# Designing a nanobody against Perlwapin

The target is Perlwapin, from Haliotis laevigata.

Target sequence: YGPNLPGCPPGPYPRICARYCHSDRECKAGYYCCNTGCLNICVPKPKPGLCPAIRPGPCKGNVCSNDQDCPGNQKCCGKPGCRRCYRPEKPGSCPPRKYDAGVCVIYCVGDFDCPGNEKCCGSCPRRCEKPCFD

Starting nanobody, numbered sequentially along its chain: QVQLVETGGGLVQPGGSLRLSCTASGYTENYGPANWVRQAPGKGLEWLSGISADGYDIYYVDSVKGRFTISRDNAKNTLYLQMNSLQPDDTAVYFCARRARSRSSSNSPYWGQGTQVTVSS

Predicted starting complex, target first:
Amino acid sequence: YGPNLPGCPPGPYPRICARYCHSDRECKAGYYCCNTGCLNICVPKPKPGLCPAIRPGPCKGNVCSNDQDCPGNQKCCGKPGCRRCYRPEKPGSCPPRKYDAGVCVIYCVGDFDCPGNEKCCGSCPRRCEKPCFD
Amino acid sequence: QVQLVETGGGLVQPGGSLRLSCTASGYTENYGPANWVRQAPGKGLEWLSGISADGYDIYYVDSVKGRFTISRDNAKNTLYLQMNSLQPDDTAVYFCARRARSRSSSNSPYWGQGTQVTVSS
Repeated sequence: YGPNLPGCPPGPYPRICARYCHSDRECKAGYYCCNTGCLNICVPKPKPGLCPAIRPGPCKGNVCSNDQDCPGNQKCCGKPGCRRCYRPEKPGSCPPRKYDAGVCVIYCVGDFDCPGNEKCCGSCPRRCEKPCFD
Repeated sequence: QVQLVETGGGLVQPGGSLRLSCTASGYTENYGPANWVRQAPGKGLEWLSGISADGYDIYYVDSVKGRFTISRDNAKNTLYLQMNSLQPDDTAVYFCARRARSRSSSNSPYWGQGTQVTVSS
């Protein structure tokens, strides 16, 4: 239908009343039209999945500001000043390695190459496995 | 049912180049990771290279880094292997392998029948 625009995510927005968009069609791919009260603007859509656990290390500035700055299905993850693009994860953990004696073939790269709730596990072979939960 | 067909093999002199192609036919909605594997005469299977579904993650075994380039064209459902600086040790049958992204939990790949590459003076 002709619904009201969704509210924009939290953040600083210009203190201007303006309509830069009226619908998602007016926004570039990966963006949607949202409303902050008197301002309509195009904002980036978040990509599905979870950010992985990120190992602490030296910060070298942001490589991305939002998920749309990342290629494919990758998400922009990390603390401000340390943001990088990562493949998204599904909940749970990989099971212990029990089937390591196969032809070295990559069946998946990230969890989102796997059906349903399966995670991408192992190194070579690298396979879709049902997750474990504590 | 998915079928994979490798083409582009042949006889080439040492130092030469070949470009292999692997075209999928049949049920092809799944553009999952794809691989090149070879089998030299009297040897086992050797994995060479892999590429993610979106083409952004690319992997090579050390022996082919810098000489071979994997790529894919998802619009044509085709996987490529550009092979440069070929040596006699590269003589083998080359196979592509892909995982179907069907609802099934199968980790079994689809394999092609292979294409022969012979590097000889």

Every structure and binding outcome here is predicted by computation, and none has been measured.

## CDR1, CDR3 and the surface around target Tyr107

What does Pro33Val/Arg99Leu do for the starting design? Predicted binding stays about the same, so neither mutation is kept. The binder gains aliphatic side chains in CDR1 and CDR3, but it cannot be placed reliably on the target with or without them.

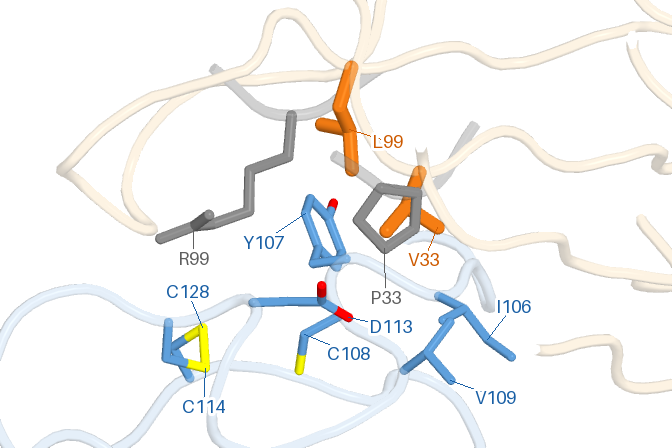
Pro33Val/Arg99Leu is shown with old side chains in gray, new ones in orange and target residues, including Ile106, Tyr107 and Asp113, in blue. Only one of the repeated predictions is pictured each time, with dashes for its possible hydrogen bonds; a bond that most other predictions lack is treated as absent in the text.

How does Asn35Trp/Arg99Phe compare with the start? This candidate is predicted to bind worse and is dropped. It puts large aromatic rings in CDR1 and CDR3, but neither design has dependable contacts that could explain the difference.

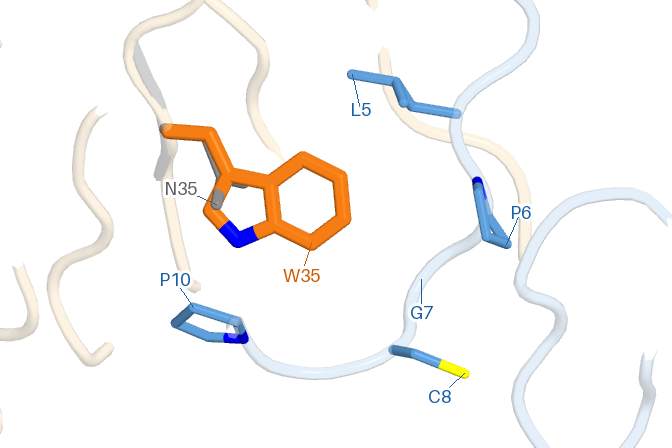
Asn35Trp appears near target Leu5, Pro6 and Pro10, with the old binder overlaid on the new pose.

What happens with Pro33Val/Tyr59Asn/Arg99Leu? It is predicted to bind far better and becomes the best design so far. The binder now has a defined site: its Val33 rests against target Ile106 through Val109 and Asp113, and its Leu99 against target Tyr107. Binder Asn59, in CDR2, only grazes target Arg87, Val109 and Arg126. Tyr59Asn alone separates this candidate from the first, so it makes the difference in this background, though such light contacts do not show why.

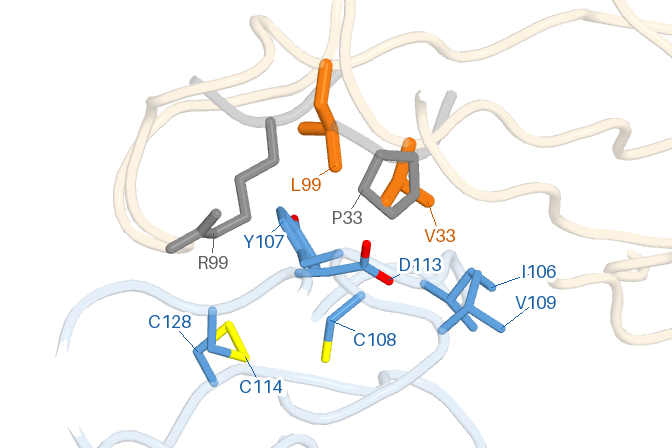
Pro33Val and Arg99Leu are shown with target Ile106 through Val109 and Asp113.

What comes of adding Ile58Ala/Pro109Leu? The candidate is predicted to bind better, and both mutations are carried forward. Binder Leu109 keeps the proline's contact with target Tyr107 and also reaches target Val105. Binder position 58 remains marginal, and binder Asp57 loses a hydrogen bond to target Gln74. Wider hydrophobic coverage is a plausible reason for the gain, although neither mutation is tested alone.

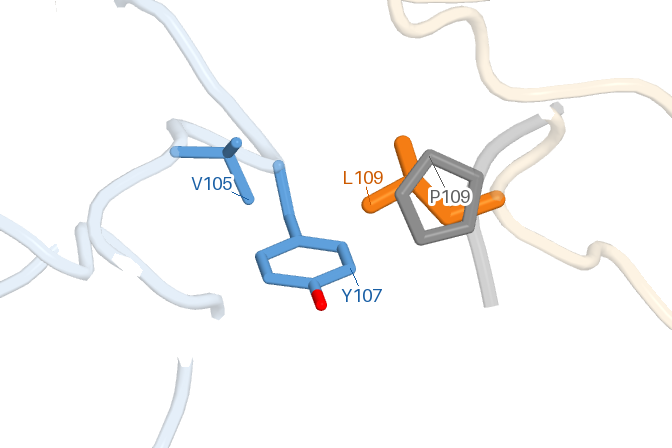
Pro109Leu is shown beside target Val105 and Tyr107.

## CDR2 and the edges of the interface

How does Tyr56Asn/Asp57Phe fare? It is predicted to bind worse than the best design so far. Binder Tyr56 lies against target Pro71 and Gly72, whereas the shorter asparagine finds no lasting partner. Binder Phe57 touches target Gln74 and Arg87 but cannot replace the aspartate's salt bridge to that arginine. Binder Val33 also loses touch with target Asp113. Any of these losses may contribute.

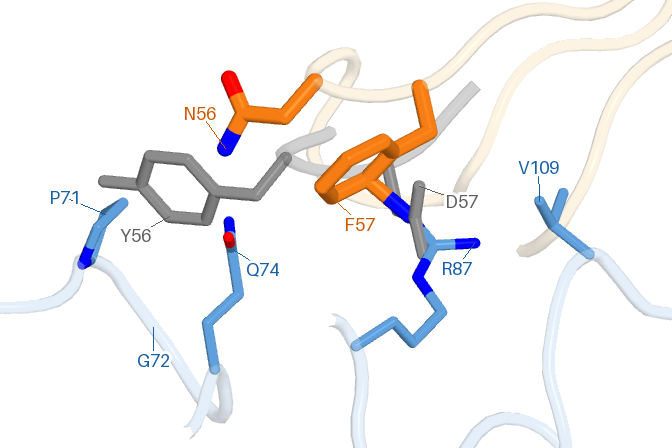
Tyr56Asn/Asp57Phe is shown with target Pro71, Gly72, Gln74, Arg87 and Val109.

What is the effect of Tyr31Val/Arg103Leu/Asn107Gly? The prediction hardly moves, and the candidate is set aside. None of the three original residues holds a steady contact. Binder Leu103 now meets target Asp113 and Cys114, binder Gly107 brushes target Tyr107, and binder Ser105 gains a hydrogen bond to target Glu118. Extra contacts in a model need not mean stronger predicted binding.

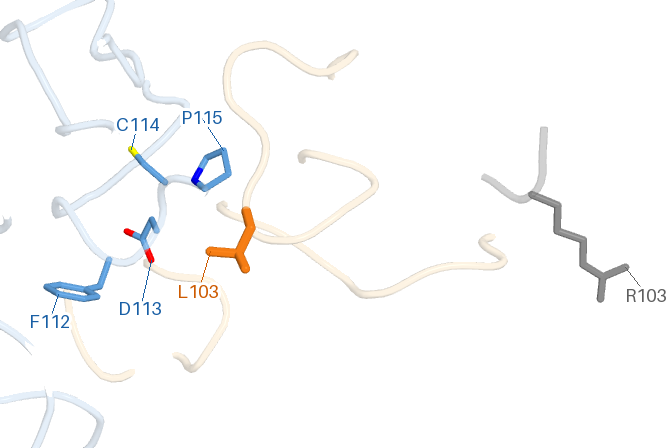
Arg103Leu appears with target Phe112 through Pro115, with the old binder overlaid on the new pose.

How does the design respond to Gly50His/Ser52Tyr/Tyr56His? It is predicted to bind far worse and no longer settles into a reliable position. Beforehand, binder Gly50 skims target Ile106 and Val109, and binder Ser52 sits against that same valine. Rings may be too bulky for these spaces, although replacing binder Tyr56, which covers target Pro71 and Gly72, could also matter.

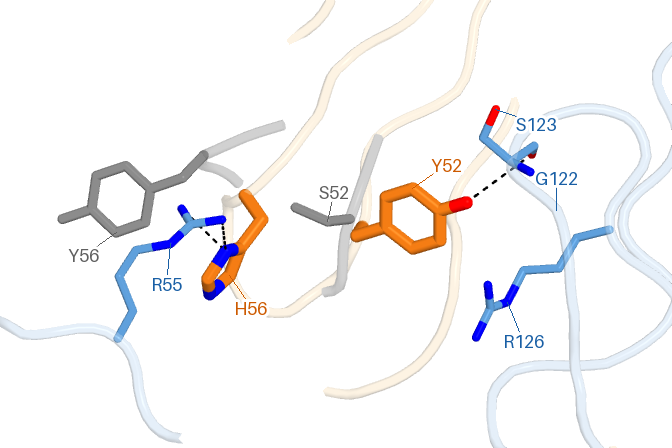
Ser52Tyr and Tyr56His appear near target Arg55, Ser123 and Arg126, with the old binder overlaid on the new pose.

Where does Asn59Tyr/Leu99Gln lead? Predicted binding is about level, so the pair is not kept. In the best design so far, binder Asn59 hydrogen bonds to target Arg87. Tyrosine leans on target Val109 instead, while binder Ser52 and Asp54 engage the arginine. Binder Gln99 exchanges packing against target Tyr107 for a hydrogen bond to its backbone. New polar contacts may offset the packing lost here and at binder Val33, Trp47 and Tyr56.

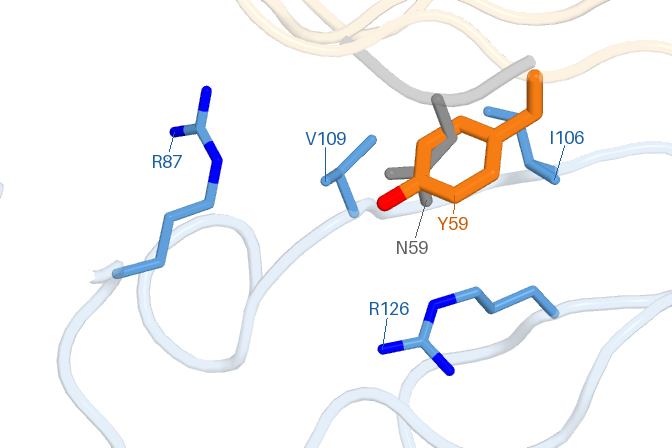
Asn59Tyr is shown with target Arg87, Ile106, Val109 and Arg126.

## Around target Val105 and Ile106

What follows from Val33Phe/Leu99Arg/Leu109Tyr? This candidate is predicted to bind far worse, with no trustworthy placement. All three original side chains touch target Tyr107, and between them they also cover target Val105 and Ile106. Two larger rings and a positive charge probably suit this hydrophobic patch poorly, but their effects cannot be separated.

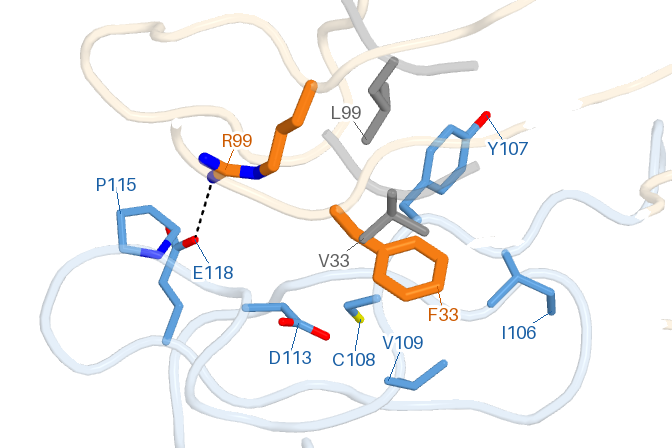
Val33Phe and Leu99Arg are shown with target residues including Ile106, Tyr107 and Asp113.

What does Asn35Leu/Leu109Ser change? Binding is predicted to be far worse, and the binder's position becomes uncertain. Binder Asn35 ordinarily touches target Val105 and hydrogen bonds to the backbone of target Ile106, a bond that leucine's side chain cannot make. Serine, meanwhile, offers little of the nonpolar surface that binder Leu109 presents to target Val105 and Tyr107. Either loss could be responsible.

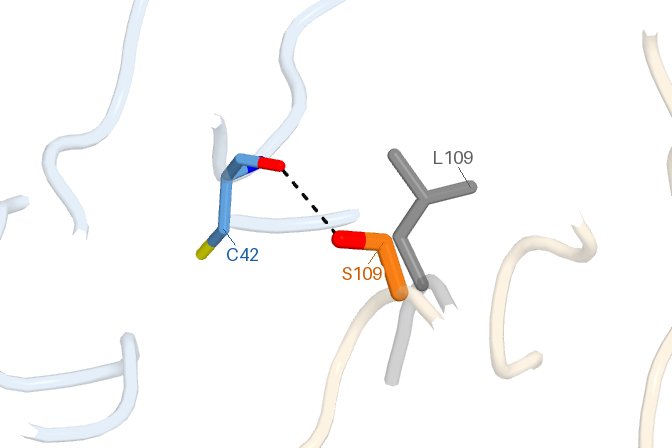
Leu109Ser appears near target Cys42, with the old binder overlaid on the new pose.

How does Asn35Ile/Ala58Tyr/Asn59Ile turn out? It too is predicted to bind far worse, leaving no dependable model of the complex. The isoleucines cannot reproduce the asparagines' hydrogen bonds, from binder position 35 to the target's Ile106 backbone and from binder position 59 to target Arg87. That may explain the result, though the added bulk at binder position 58 is another possibility.

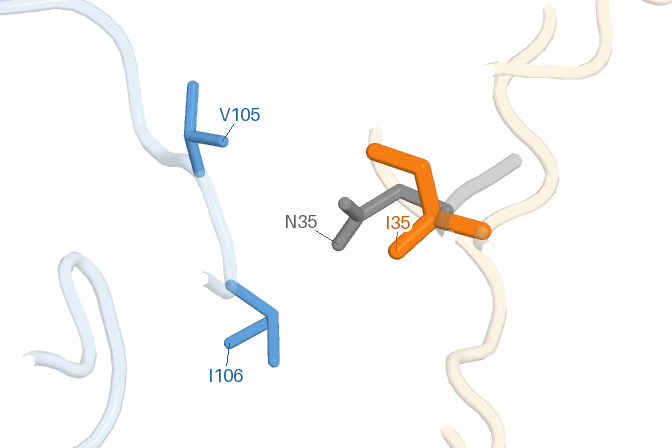
Asn35Ile is shown beside target Val105 and Ile106.

What about Asn35Gly/Gly50Phe/Tyr56Thr? The prediction is far worse binding, without a well-defined orientation. Glycine removes the side chain that bonds to the target's Ile106 backbone, phenylalanine adds bulk near target Ile106 and Val109, and threonine replaces the ring over target Pro71 and Gly72. Each is a plausible cause.

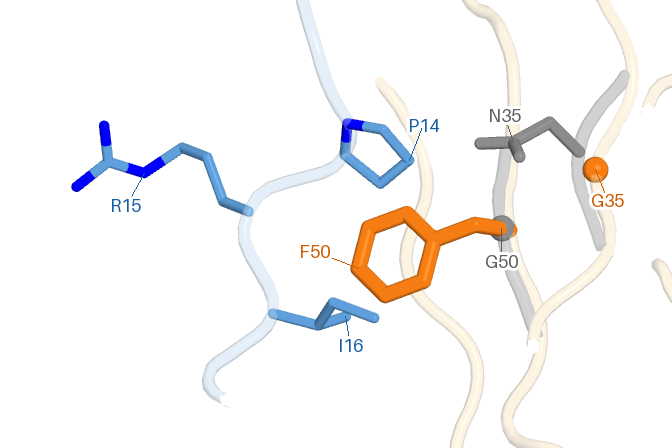
Asn35Gly and Gly50Phe appear near target Pro14, Arg15 and Ile16, with the old binder overlaid on the new pose.

## Across the site, from target Arg87 to Pro115

What results from Tyr31Val/Asn59Tyr/Asn107Asp? The candidate is predicted to bind worse. Binder Tyr59 again trades the hydrogen bond to target Arg87 for contact with target Val109, and binder Ser52 and Asp54 again take up the arginine. Binder Asp57 loses its contact with target Val109, while binder positions 31 and 107 still lack steady partners. Since Tyr59 is tolerated alongside Leu99Gln, the contacts do not clearly explain this decline.

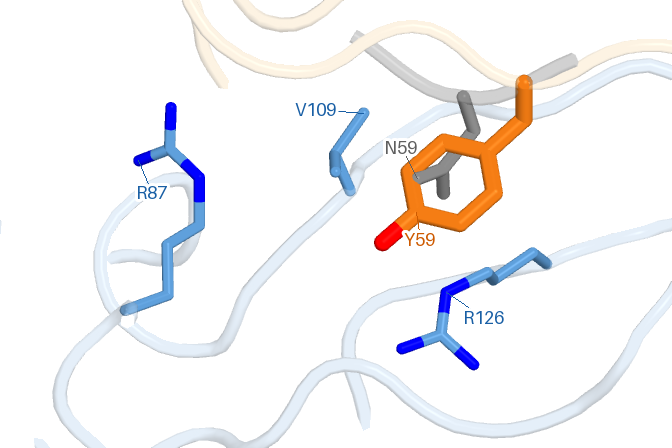
Asn59Tyr is shown with target Arg87, Val109 and Arg126.

How does Ala58Phe/Leu109Ile compare? It is predicted to bind about as well, and is not adopted. Binder Phe58, like the alanine, only grazes target Arg87 and Val109, suggesting that size matters little there. Binder Ile109 holds target Val105 but lets go of target Tyr107. New hydrogen bonds, from binder Asp57 to target Gln74 and from binder Arg103 to the target's Phe112 backbone, may compensate.

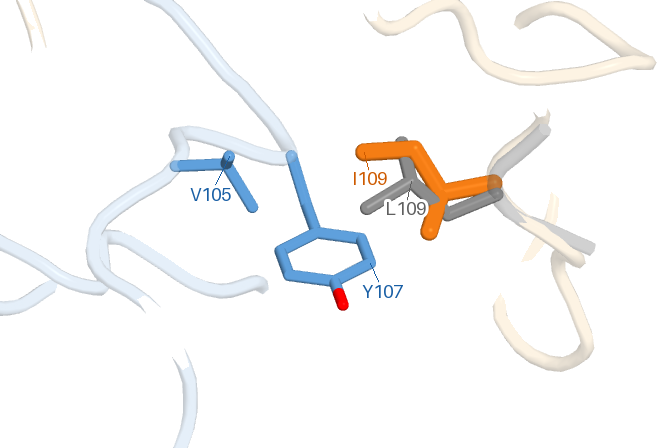
Leu109Ile is shown beside target Val105 and Tyr107.

What does Asn35Leu/Asp54Asn bring? Predicted binding is far worse, and the binder cannot be placed with confidence. Binder Asp54 makes only glancing contact with target Gly72, so losing the bond between binder Asn35 and the target's Ile106 backbone is the likelier cause. Every candidate that replaces Asn35 fares worse, though always with other mutations present.

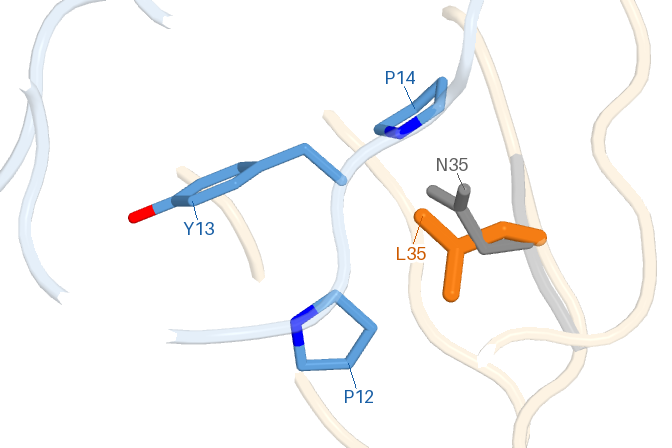
Asn35Leu appears near target Pro12, Tyr13 and Pro14, with the old binder overlaid on the new pose.

What happens with Ile51Phe/Asp57Gln/Leu99Tyr? Predicted binding is essentially unchanged, so the best design so far stands. Binder Gln57 gives up the salt bridge but hydrogen bonds to target Arg87 and Asn73, which suggests that a neutral polar partner can serve. Binder Tyr99 still lies against target Tyr107, and binder position 51 stays peripheral. Elsewhere the binder gains backbone hydrogen bonds, while its Leu109 loses target Val105.

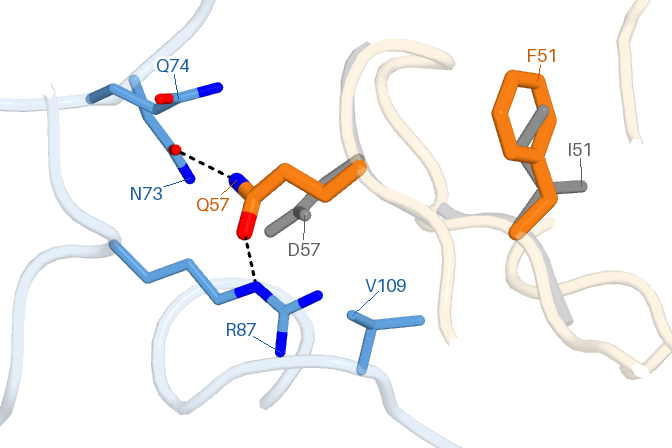
Ile51Phe and Asp57Gln are shown with target Asn73, Gln74, Arg87 and Val109.

How does Arg103Leu/Asn107Gly/Ser108Pro fare? It is predicted to bind slightly better, and all three mutations are kept. The original residues have no steady partners. Now binder Leu103 meets target Asp113, binder Gly107 brushes target Tyr107, and binder Ser105 settles against target Pro115. Binder Pro108 makes no lasting contact but may help shape CDR3. That remains tentative, because the earlier candidate with Leu103 and Gly107 also carries Tyr31Val.

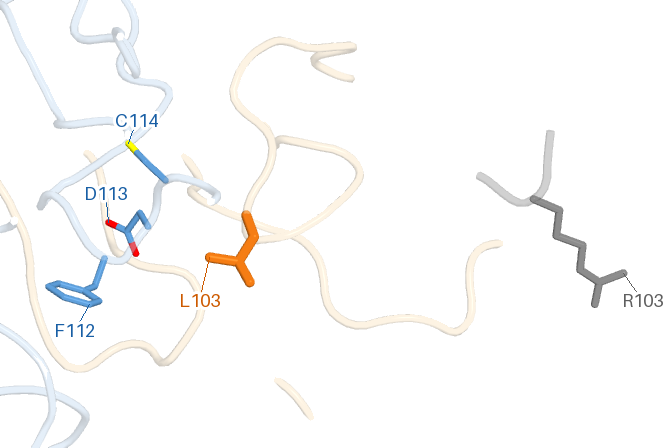
Arg103Leu appears with target Phe112, Asp113 and Cys114, with the old binder overlaid on the new pose.

## The whole interface

The best design overall carries Pro33Val/Ile58Ala/Tyr59Asn/Arg99Leu/Arg103Leu/Asn107Gly/Ser108Pro/Pro109Leu. It is predicted to bind far better than the start, with moderate confidence in the modelled interface.

Final sequence: QVQLVETGGGLVQPGGSLRLSCTASGYTENYGVANWVRQAPGKGLEWLSGISADGYDANYVDSVKGRFTISRDNAKNTLYLQMNSLQPDDTAVYFCARLARSLSSSGPLYWGQGTQVTVSS

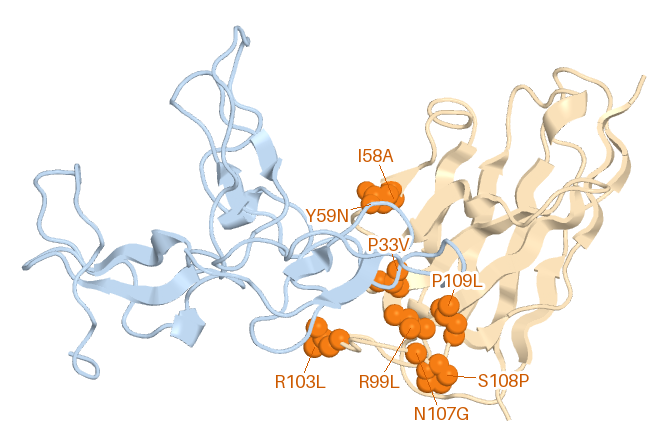
The final complex shows the target in pale blue and the binder in pale orange, with side chains that differ from the start as orange spheres.

The predictions favor a binder that covers the largely hydrophobic target stretch from Val103 to Val109. Binder Val33, Leu99 and Leu109 gather around target Tyr107, although position 99 also accepts glutamine or tyrosine in the combinations tried. The binder's framework Trp47 and Trp111, never varied, extend this cover around target Val105. Within that patch, the predictions favor keeping binder Asn35, whose small amide bonds to the target backbone.

In CDR2, they favor polar partners for target Arg87, such as binder Asp57 and Asn59, along with binder Tyr56 against target Pro71 and Gly72 and small residues at binder positions 50 and 52. Changes near the CDR3 tip offer only a slight predicted gain. Although the evidence comes from combined mutations, the predictions argue against replacing binder Asn35 or Tyr56, putting bulky rings at binder positions 33, 50 or 52, returning arginine to position 99, or moving from a mid-sized aliphatic side chain to serine or tyrosine at position 109.